A binder for this PRD domain-containing protein from Clostridiaceae faces a mixed surface, where methionines, isoleucines and alanines lie among glutamates and arginines on helices and loops. The chemical problem is to cover the nonpolar groups while leaving the charged ones either a partner or access to water.

Target sequence: MEIYERLDILKMAGQISENTYEQVLRIIDYFNEEHLLQINEENGAMFITHLCIALRRMEQKEAIAGMEEEIYQEIRENSYYSRSKETLTHMEQLLGSTIPPEEKGYLMMHLCVLFEKTSAN

Starting binder: VTELIAKLMRQQGGVDEEEAIRLAEEIEREGKGSKLEYLSYAAAVMAMVRNLENAPPETKEALRRLKESFREAMNQ

Predicted complex (target, then binder):
Amino acid sequence: MEIYERLDILKMAGQISENTYEQVLRIIDYFNEEHLLQINEENGAMFITHLCIALRRMEQKEAIAGMEEEIYQEIRENSYYSRSKETLTHMEQLLGSTIPPEEKGYLMMHLCVLFEKTSAN
Amino acid sequence: VTELIAKLMRQQGGVDEEEAIRLAEEIEREGKGSKLEYLSYAAAVMAMVRNLENAPPETKEALRRLKESFREAMNQ
Repeated sequence: MEIYERLDILKMAGQISENTYEQVLRIIDYFNEEHLLQINEENGAMFITHLCIALRRMEQKEAIAGMEEEIYQEIRENSYYSRSKETLTHMEQLLGSTIPPEEKGYLMMHLCVLFEKTSAN
Repeated sequence: VTELIAKLMRQQGGVDEEEAIRLAEEIEREGKGSKLEYLSYAAAVMAMVRNLENAPPETKEALRRLKESFREAMNQ
């Protein structure tokens, strides 16, 4: 399965709007251009899917429970924490909106994993 | 790690609790990925499960396919 096929299915299934679909395409291009990181199914299926769902919740003004501190501590201890935090700020600039705190924790988790999987160390 | 996944499940409240429990047991028993990688997998599965319940019936199989392909990503 291709990462773009995943996006198409999410849109056709009503899980994301056309606006969200385009926002995620811009984010994928951002990683390719600024991080020299081609997001694909192997490294980014979970990140892209959760991002899509989070952006849809933000459009609908739907709140979720925030991440518990003990879980967030795993993120804070990750080697890619600082890079992921900076990246999330750039993503907010691309989106033109602030990501709610309850969504940030999960997106930080996925970003740390994305950088882990693509650094090939 | 099982305890952290259980916390995620408690926060999310889930129709697919059995799958989340199976993932927690797999992580602890097999050690296949990093701790954070398995937490991210559990988070994505739970997010998908919530949306599957509200999805149009004709789209549920395609969405189930998206969820199941997460396992392929974990095998790398």

Every complex here is modeled, and every binding outcome is a prediction rather than a measurement. Each trial mutates the baseline, meaning the best binder so far.

## Trial 1: L63S

The predicted affinity of L63S shows no real departure from the baseline, which stays. In binder helix 4, Leu63 rests against target Ala13 and Gln15, whereas serine only grazes Ala13. Binder Ala47 and Leu52 pick up contacts, which may offset the loss.

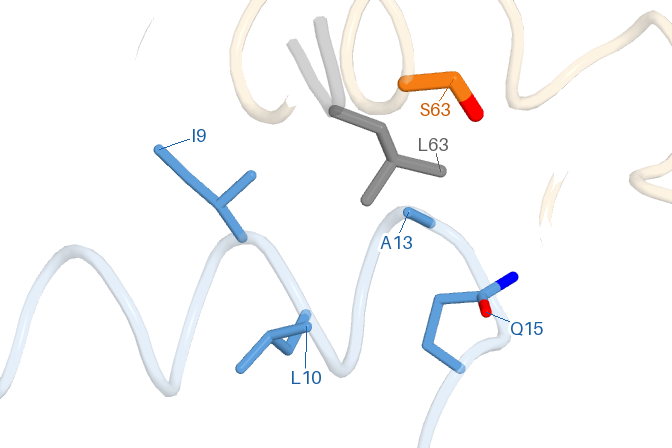
L63S, with the old side chain gray, the new one orange, and target Ile9, Leu10, Ala13 and Gln15 blue. Dashes in these pictures mark polar contacts in a single prediction; the text counts only contacts that most of the models share.

## Trial 2: N51R

Next comes N51R, and predicted binding improves, making this the new baseline. In binder helix 3, Asn51 lies against target Gln15 and Ile53. Arginine keeps both contacts and adds a hydrogen bond to Gln15. Its longer reach and extra donor groups plausibly outweigh repulsion from nearby target Arg56.

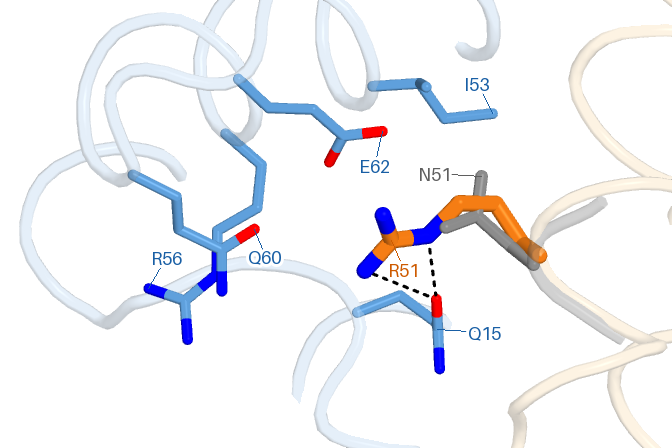
N51R beside target Gln15, Ile53, Arg56 and Glu62.

## Trial 3: R51N, A62M, R65V, S69D

On this prediction, R51N, A62M, R65V and S69D together would make binding far weaker. The set undoes the previous gain and alters binder helix 4, where Ala62 grazes target Ile9, Arg65 has no steady partner, and Ser69 hydrogen-bonds to target Arg6. The mutant cannot be placed reliably on the target, so contacts cannot identify the cause.

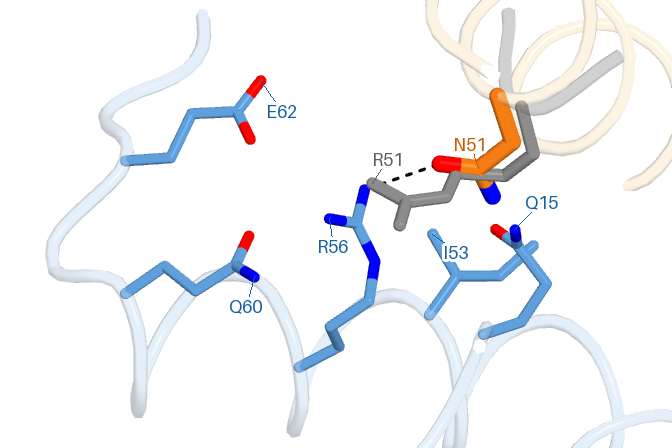
R51N with target Gln15, Ile53, Arg56 and Glu62.

## Trial 4: Q11R, E37A, R51N, L63F

After Q11R, E37A, R51N and L63F, modeled binding is reduced. Binder Arg11 gains a salt bridge to target Glu68, but Ala37 in binder helix 3 loses the one glutamate makes to target Lys117. Binder Asn51 and Phe63 still meet target Gln15, while giving up target Ile53 and Ala13 respectively. Any of these losses could contribute.

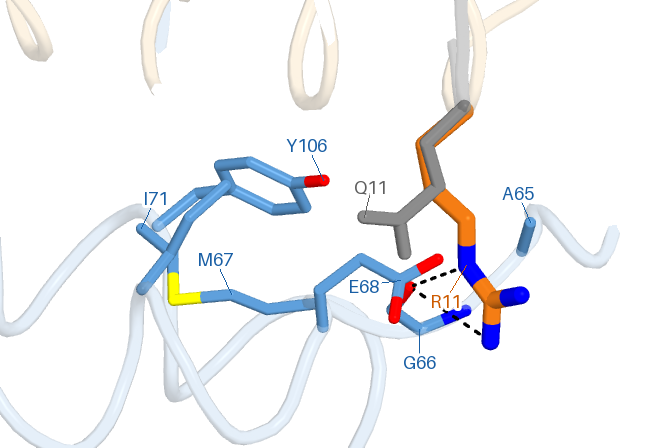
Q11R, one of four mutations, near target Ala65, Gly66, Met67 and Glu68.

## Trial 5: Q11R

Now consider Q11R alone. The predicted call is essentially no effect, and the baseline stays. In binder helix 1, both side chains hydrogen-bond to the backbone of target Gly66. Arginine trades a backbone hydrogen bond with target Glu68 for a salt bridge, and packing against target Met67 for Ala65. The exchange looks even, suggesting that the decline in trial 4 involves the other mutations.

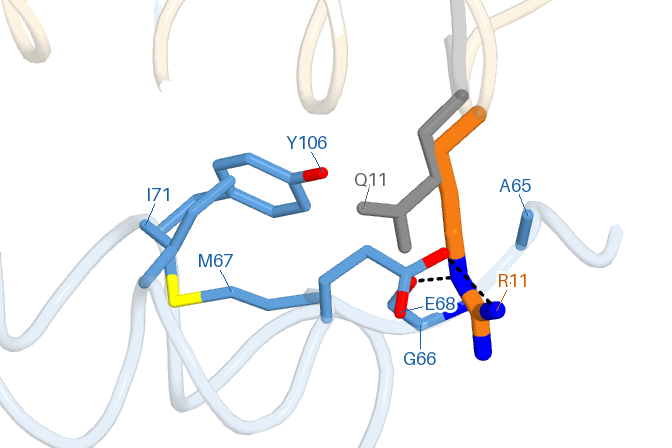
Q11R beside target Ala65, Gly66, Met67 and Glu68.

## Trial 6: F70E

The predicted affinity of F70E shows a large decline from the baseline. Phe70, in binder helix 4, covers target Ala45, Met46 and Thr49. Glutamate loses Ala45 but forms a salt bridge with target Arg6 and a hydrogen bond with Thr49. Stripping water from a charge is costly, and on this largely nonpolar patch the new bonds probably fail to repay that cost.

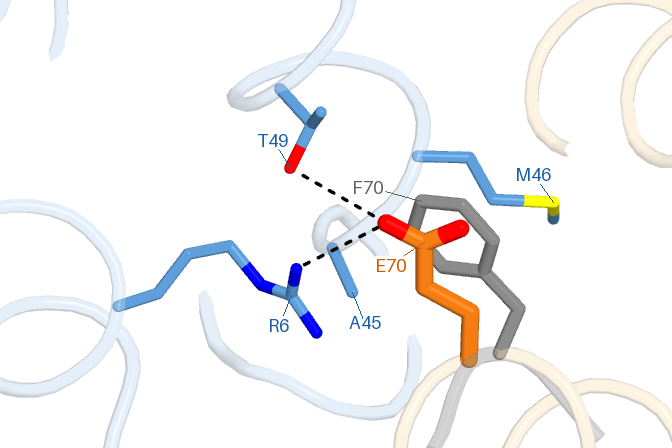
F70E among target Arg6, Ala45, Met46 and Thr49.

## Trial 7: F70L

With F70L, predicted binding holds, and the baseline keeps phenylalanine. Leucine no longer reaches target Thr49 but still covers target Ala45 and Met46. The aromatic ring therefore seems dispensable when another hydrophobic group takes its place.

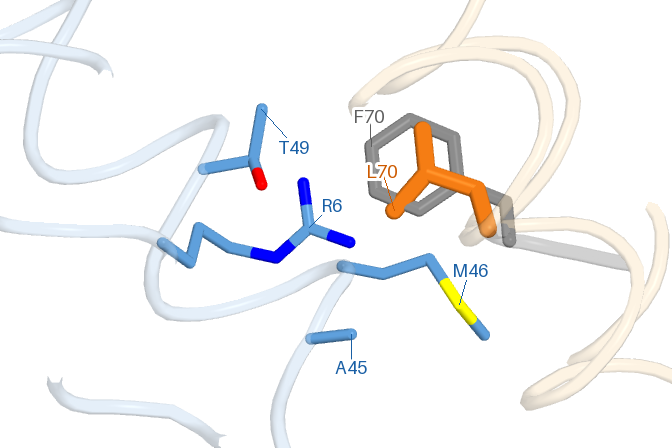
F70L among target Arg6, Ala45, Met46 and Thr49.

## Trial 8: F70R

On this prediction, F70R would make binding much weaker. Of phenylalanine's target partners, arginine keeps only Met46, and it brings a positive charge close to target Lys117. Since both signs of charge fare badly while leucine is tolerated, the simplest inference is that binder position 70 needs a nonpolar side chain.

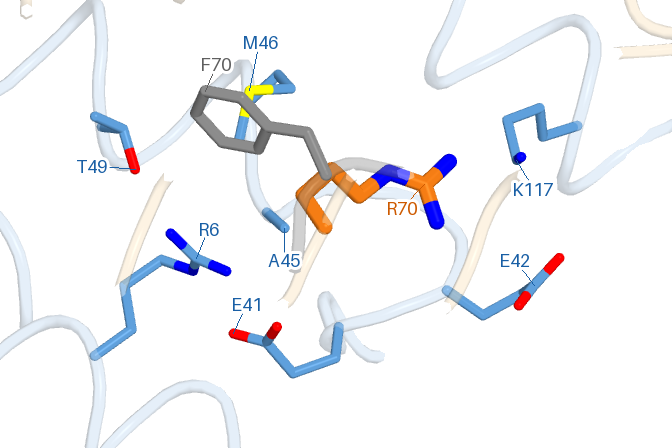
F70R with target Ala45, Met46, Thr49 and Lys117.

## Trial 9: L63Y

After L63Y, computed binding is reduced. Tyrosine exchanges leucine's contact with target Ala13 for Leu10 and hydrogen-bonds to target Gln15. Meanwhile, binder Arg51 loses its own bond to Gln15, and binder Thr59 stops packing against Ala13. The larger ring may gain its contacts at its neighbors' expense.

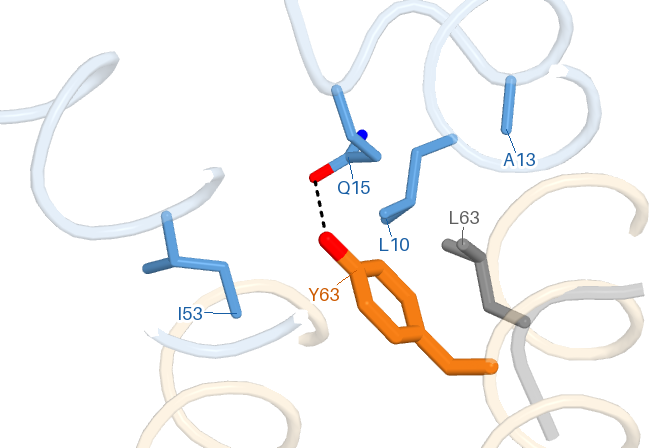
L63Y beside target Leu10, Ala13, Gln15 and Ile53.

## Trial 10: Q11R, S40A, F70L, A73L

Take Q11R, S40A, F70L and A73L together. The predicted call is enhanced binding, and all four join Arg51 in the baseline. Binder Arg11 again pairs with target Glu68, and binder Leu70 lies against target Arg6, Ala45 and Met46. In binder helix 3, replacing Ser40 with alanine shifts its contact from target Met109 to Met46. In helix 4, binder Leu73 leans on target Glu41, replacing alanine's backbone hydrogen bond to target Lys117.

Q11R and F70L are each neutral alone, so the added nonpolar character at positions 40 and 73 is a plausible source of the gain. Neither is tested separately, however, and the benefit may require the combination.

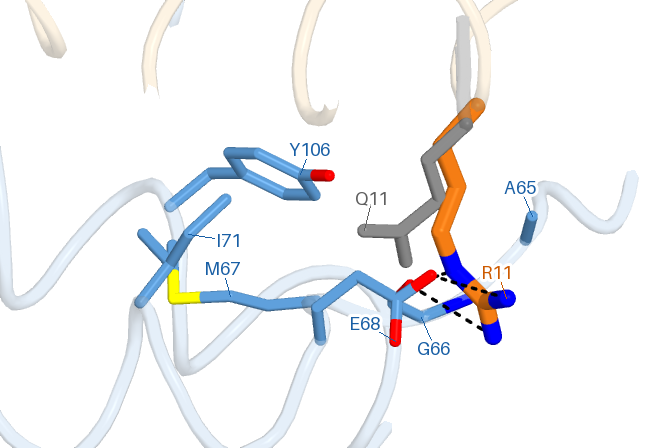
Q11R, one of four mutations, with target Ala65, Gly66, Met67 and Glu68.

## Trial 11: E37S, A40V, A43G, R65W

Predicted affinity with E37S, A40V, A43G and R65W falls far below the baseline. Before mutation, binder Glu37 pairs with target Lys117, binder Ala40 and Ala43 meet target Met46 and Tyr106 respectively, and binder Arg65 makes only glancing contact. No dependable arrangement emerges for the mutant complex. A lost salt bridge or a less stable helix 3 is chemically plausible, but neither can be confirmed.

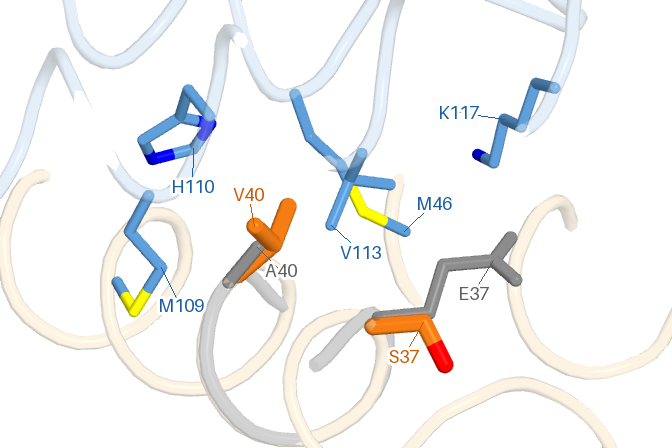
A40V and E37S with target Met46, Met109, His110, Val113 and Lys117.

## Trial 12: T59H

With T59H, predicted binding worsens. At this position in binder helix 4, threonine and histidine both touch target Ala13 and hydrogen-bond to its backbone. The contacts do not explain the decline.

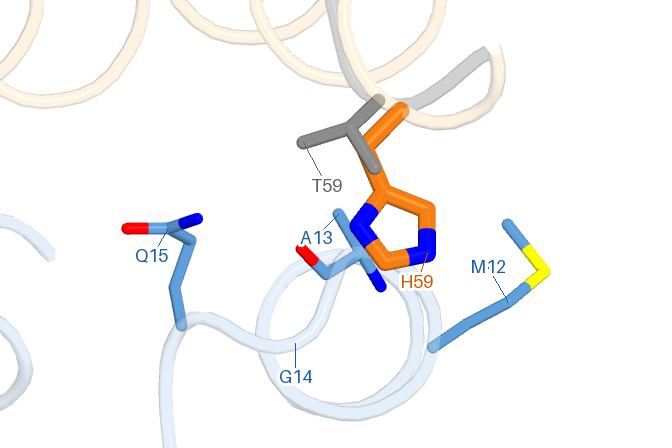
T59H beside target Met12, Ala13, Gly14 and Gln15.

## Trial 13: L8H, L36F, E37W, L66Y

On this prediction, L8H, L36F, E37W and L66Y would make binding far weaker. In binder helix 1, His8 keeps target Tyr106 but loses Ile71. In helix 3, binder Phe36 abandons leucine's contacts with target Asn78, Met109 and Val113, while binder Trp37 gives up the bridge to target Lys117 for contacts with Glu74 and Met109. In helix 4, binder Tyr66 retains leucine's partners and adds a hydrogen bond to target Thr49. Lost hydrophobic packing is a likely contributor, though no single mutation can be blamed.

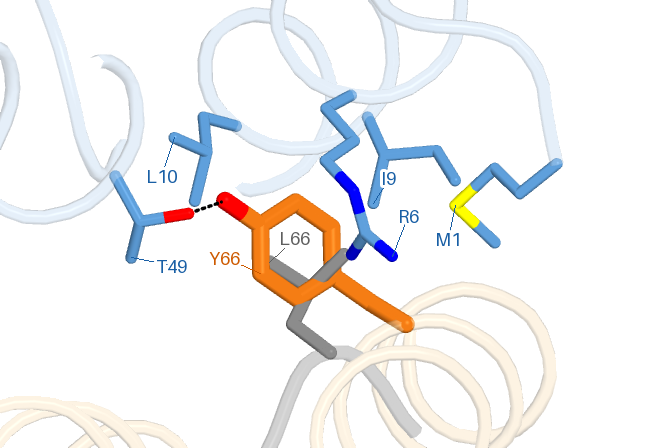
L66Y among target Met1, Arg6, Ile9, Leu10 and Thr49.

## Trial 14: L4K, K7I, K35R, A47L

After L4K, K7I, K35R and A47L, modeled binding is sharply reduced. In binder helix 1, Lys4 gains a salt bridge to target Glu74, while Ile7 forfeits lysine's bridge to target Glu70. Binder Arg35 preserves the pairing with Glu74, and binder Leu47 touches target His50 as well as Ile53. Nearby, binder Arg50 and Arg51 both lose the bridges they make to target Glu62 in the baseline. Bulk at position 47 might displace them, but that effect is not isolated.

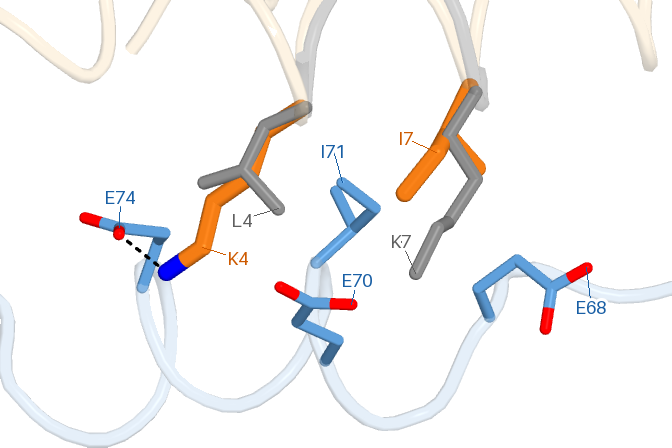
L4K and K7I beside target Glu68, Glu70, Ile71 and Glu74.

## Trial 15: L63A

Now consider L63A. The predicted call is greatly reduced binding. Binder Leu63 rests on target Gln15, whereas alanine finds no lasting contact. Binder Arg51 also loses its packing against Gln15, and binder Leu66 its backbone hydrogen bond to target Arg6. Small size cannot be the whole explanation, because serine is tolerated in trial 1. The present baseline may depend more on Leu63 than the starting design does.

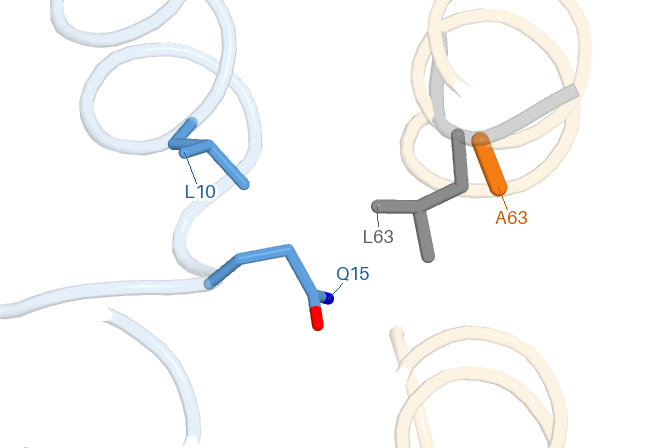
L63A beside target Leu10 and Gln15.

## Trial 16: A47E

The predicted affinity of A47E shows a decline from the baseline. Ala47, in binder helix 3, sits against target Ile53. Glutamate keeps that contact and adds target His50 and a salt bridge to target Arg57. However, binder Arg50 now lies near the like charge of Arg57, and binder Arg51 loses its bridge to target Glu62. The new ion pair seems to cost more in the surrounding network than it contributes.

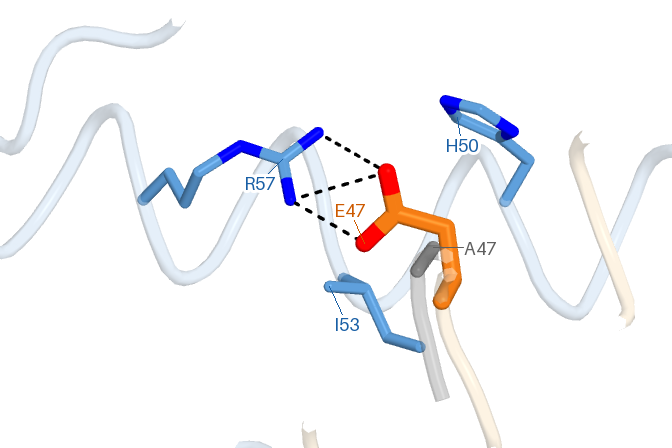
A47E with target His50, Ile53 and Arg57.

## Trial 17: Q12V

With Q12V, predicted binding worsens. Gln12, in binder helix 1, both lies against target Tyr106 and hydrogen-bonds to it. Valine is shorter, has no polar group, and makes no persistent contact, which probably accounts for some of the decline. The bridge from binder Arg50 to target Glu62 also disappears.

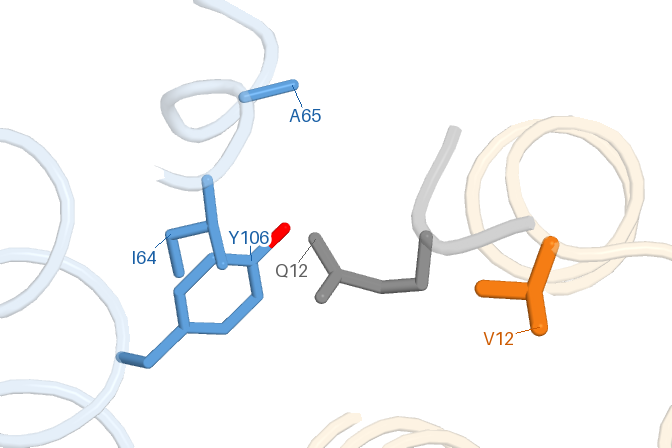
Q12V near target Ile64, Ala65 and Tyr106.

## Trial 18: L36I, A40N, A44G, A47V

On this prediction, L36I, A40N, A44G and A47V, all in binder helix 3, would make binding much weaker. Binder Ile36 and Val47 extend their packing, and binder Asn40 hydrogen-bonds to target His110. Yet positions 40 and 44 both lose target Met46, and binder Glu37 loses target Lys117. Reduced cover of the methionine, along with glycine's tendency to loosen helices, may outweigh the additions.

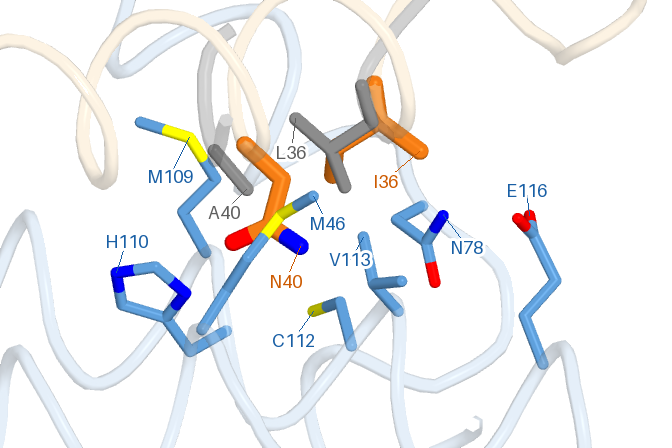
L36I and A40N with target Met46, Asn78, Met109, His110 and Val113.

## Trial 19: L52I

After L52I, computed binding is reduced. Neither side chain at this position in binder helix 3 steadily touches the target, so direct contacts offer no explanation. Binder Ser69 and Leu70 lose packing against target Met1 and Arg6 respectively, which may reflect an indirect shift of helix 4.

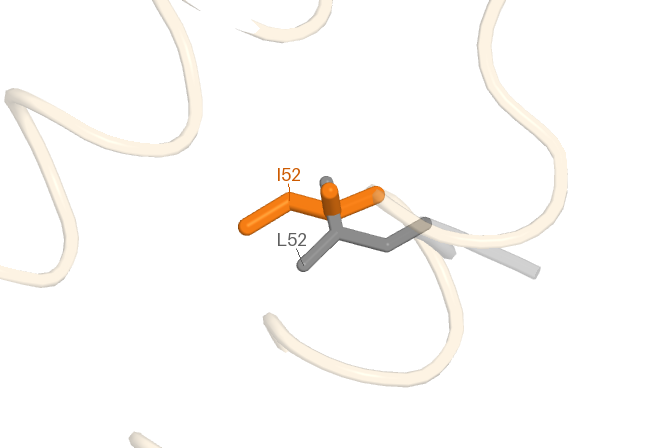
L52I, with no target residue close enough to be drawn.

## What the target wants

The best design is the baseline from trial 10, carrying Q11R, S40A, N51R, F70L and A73L. Its interface is modeled with confidence, and it is predicted to bind far better than the starting design.

Final sequence: VTELIAKLMRRQGGVDEEEAIRLAEEIEREGKGSKLEYLAYAAAVMAMVRRLENAPPETKEALRRLKESLRELMNQ

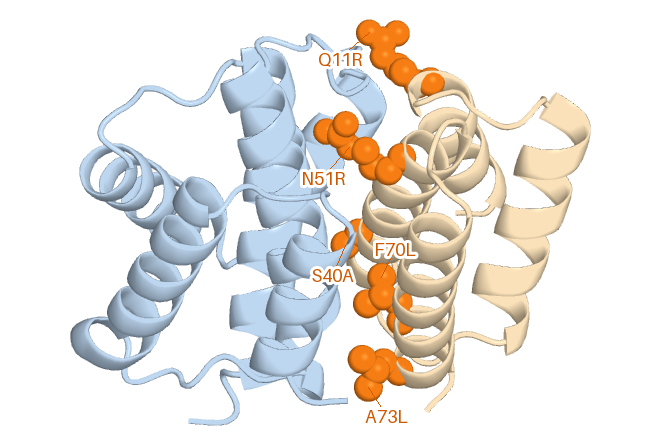
The final complex, with the target pale blue, the binder pale orange, and side chains that differ from the start as orange spheres.

The predictions favor nonpolar cover for target Ala45, Met46 and Ile53, supplied by leucine or phenylalanine at binder position 70 and alanines at 40, 44 and 47. Binder Leu8, Leu36, Leu66 and Leu73 extend the packing, although they, like positions 40 and 44, are tested only in combinations. In the final design, position 63 favors leucine against target Gln15.

Around this center, the predictions favor polar side chains that reach their partners. Binder Arg51, near target Gln15 and Glu62, provides the only gain traced to a single mutation. Binder Gln12 suits target Tyr106, and position 11 accepts glutamine or arginine. Binder Lys7, Lys35 and Arg50 pair with target glutamates, and binder Glu37 with target Lys117, though their separate contributions are unknown.

The changes to avoid, on these predictions, are a charge at binder position 70, glutamate at 47, tyrosine or alanine at 63, valine at 12, histidine at 59 and isoleucine at 52. More broadly, they disfavor adding a salt bridge or hydrogen bond at the expense of the packing and charge pairs already in place.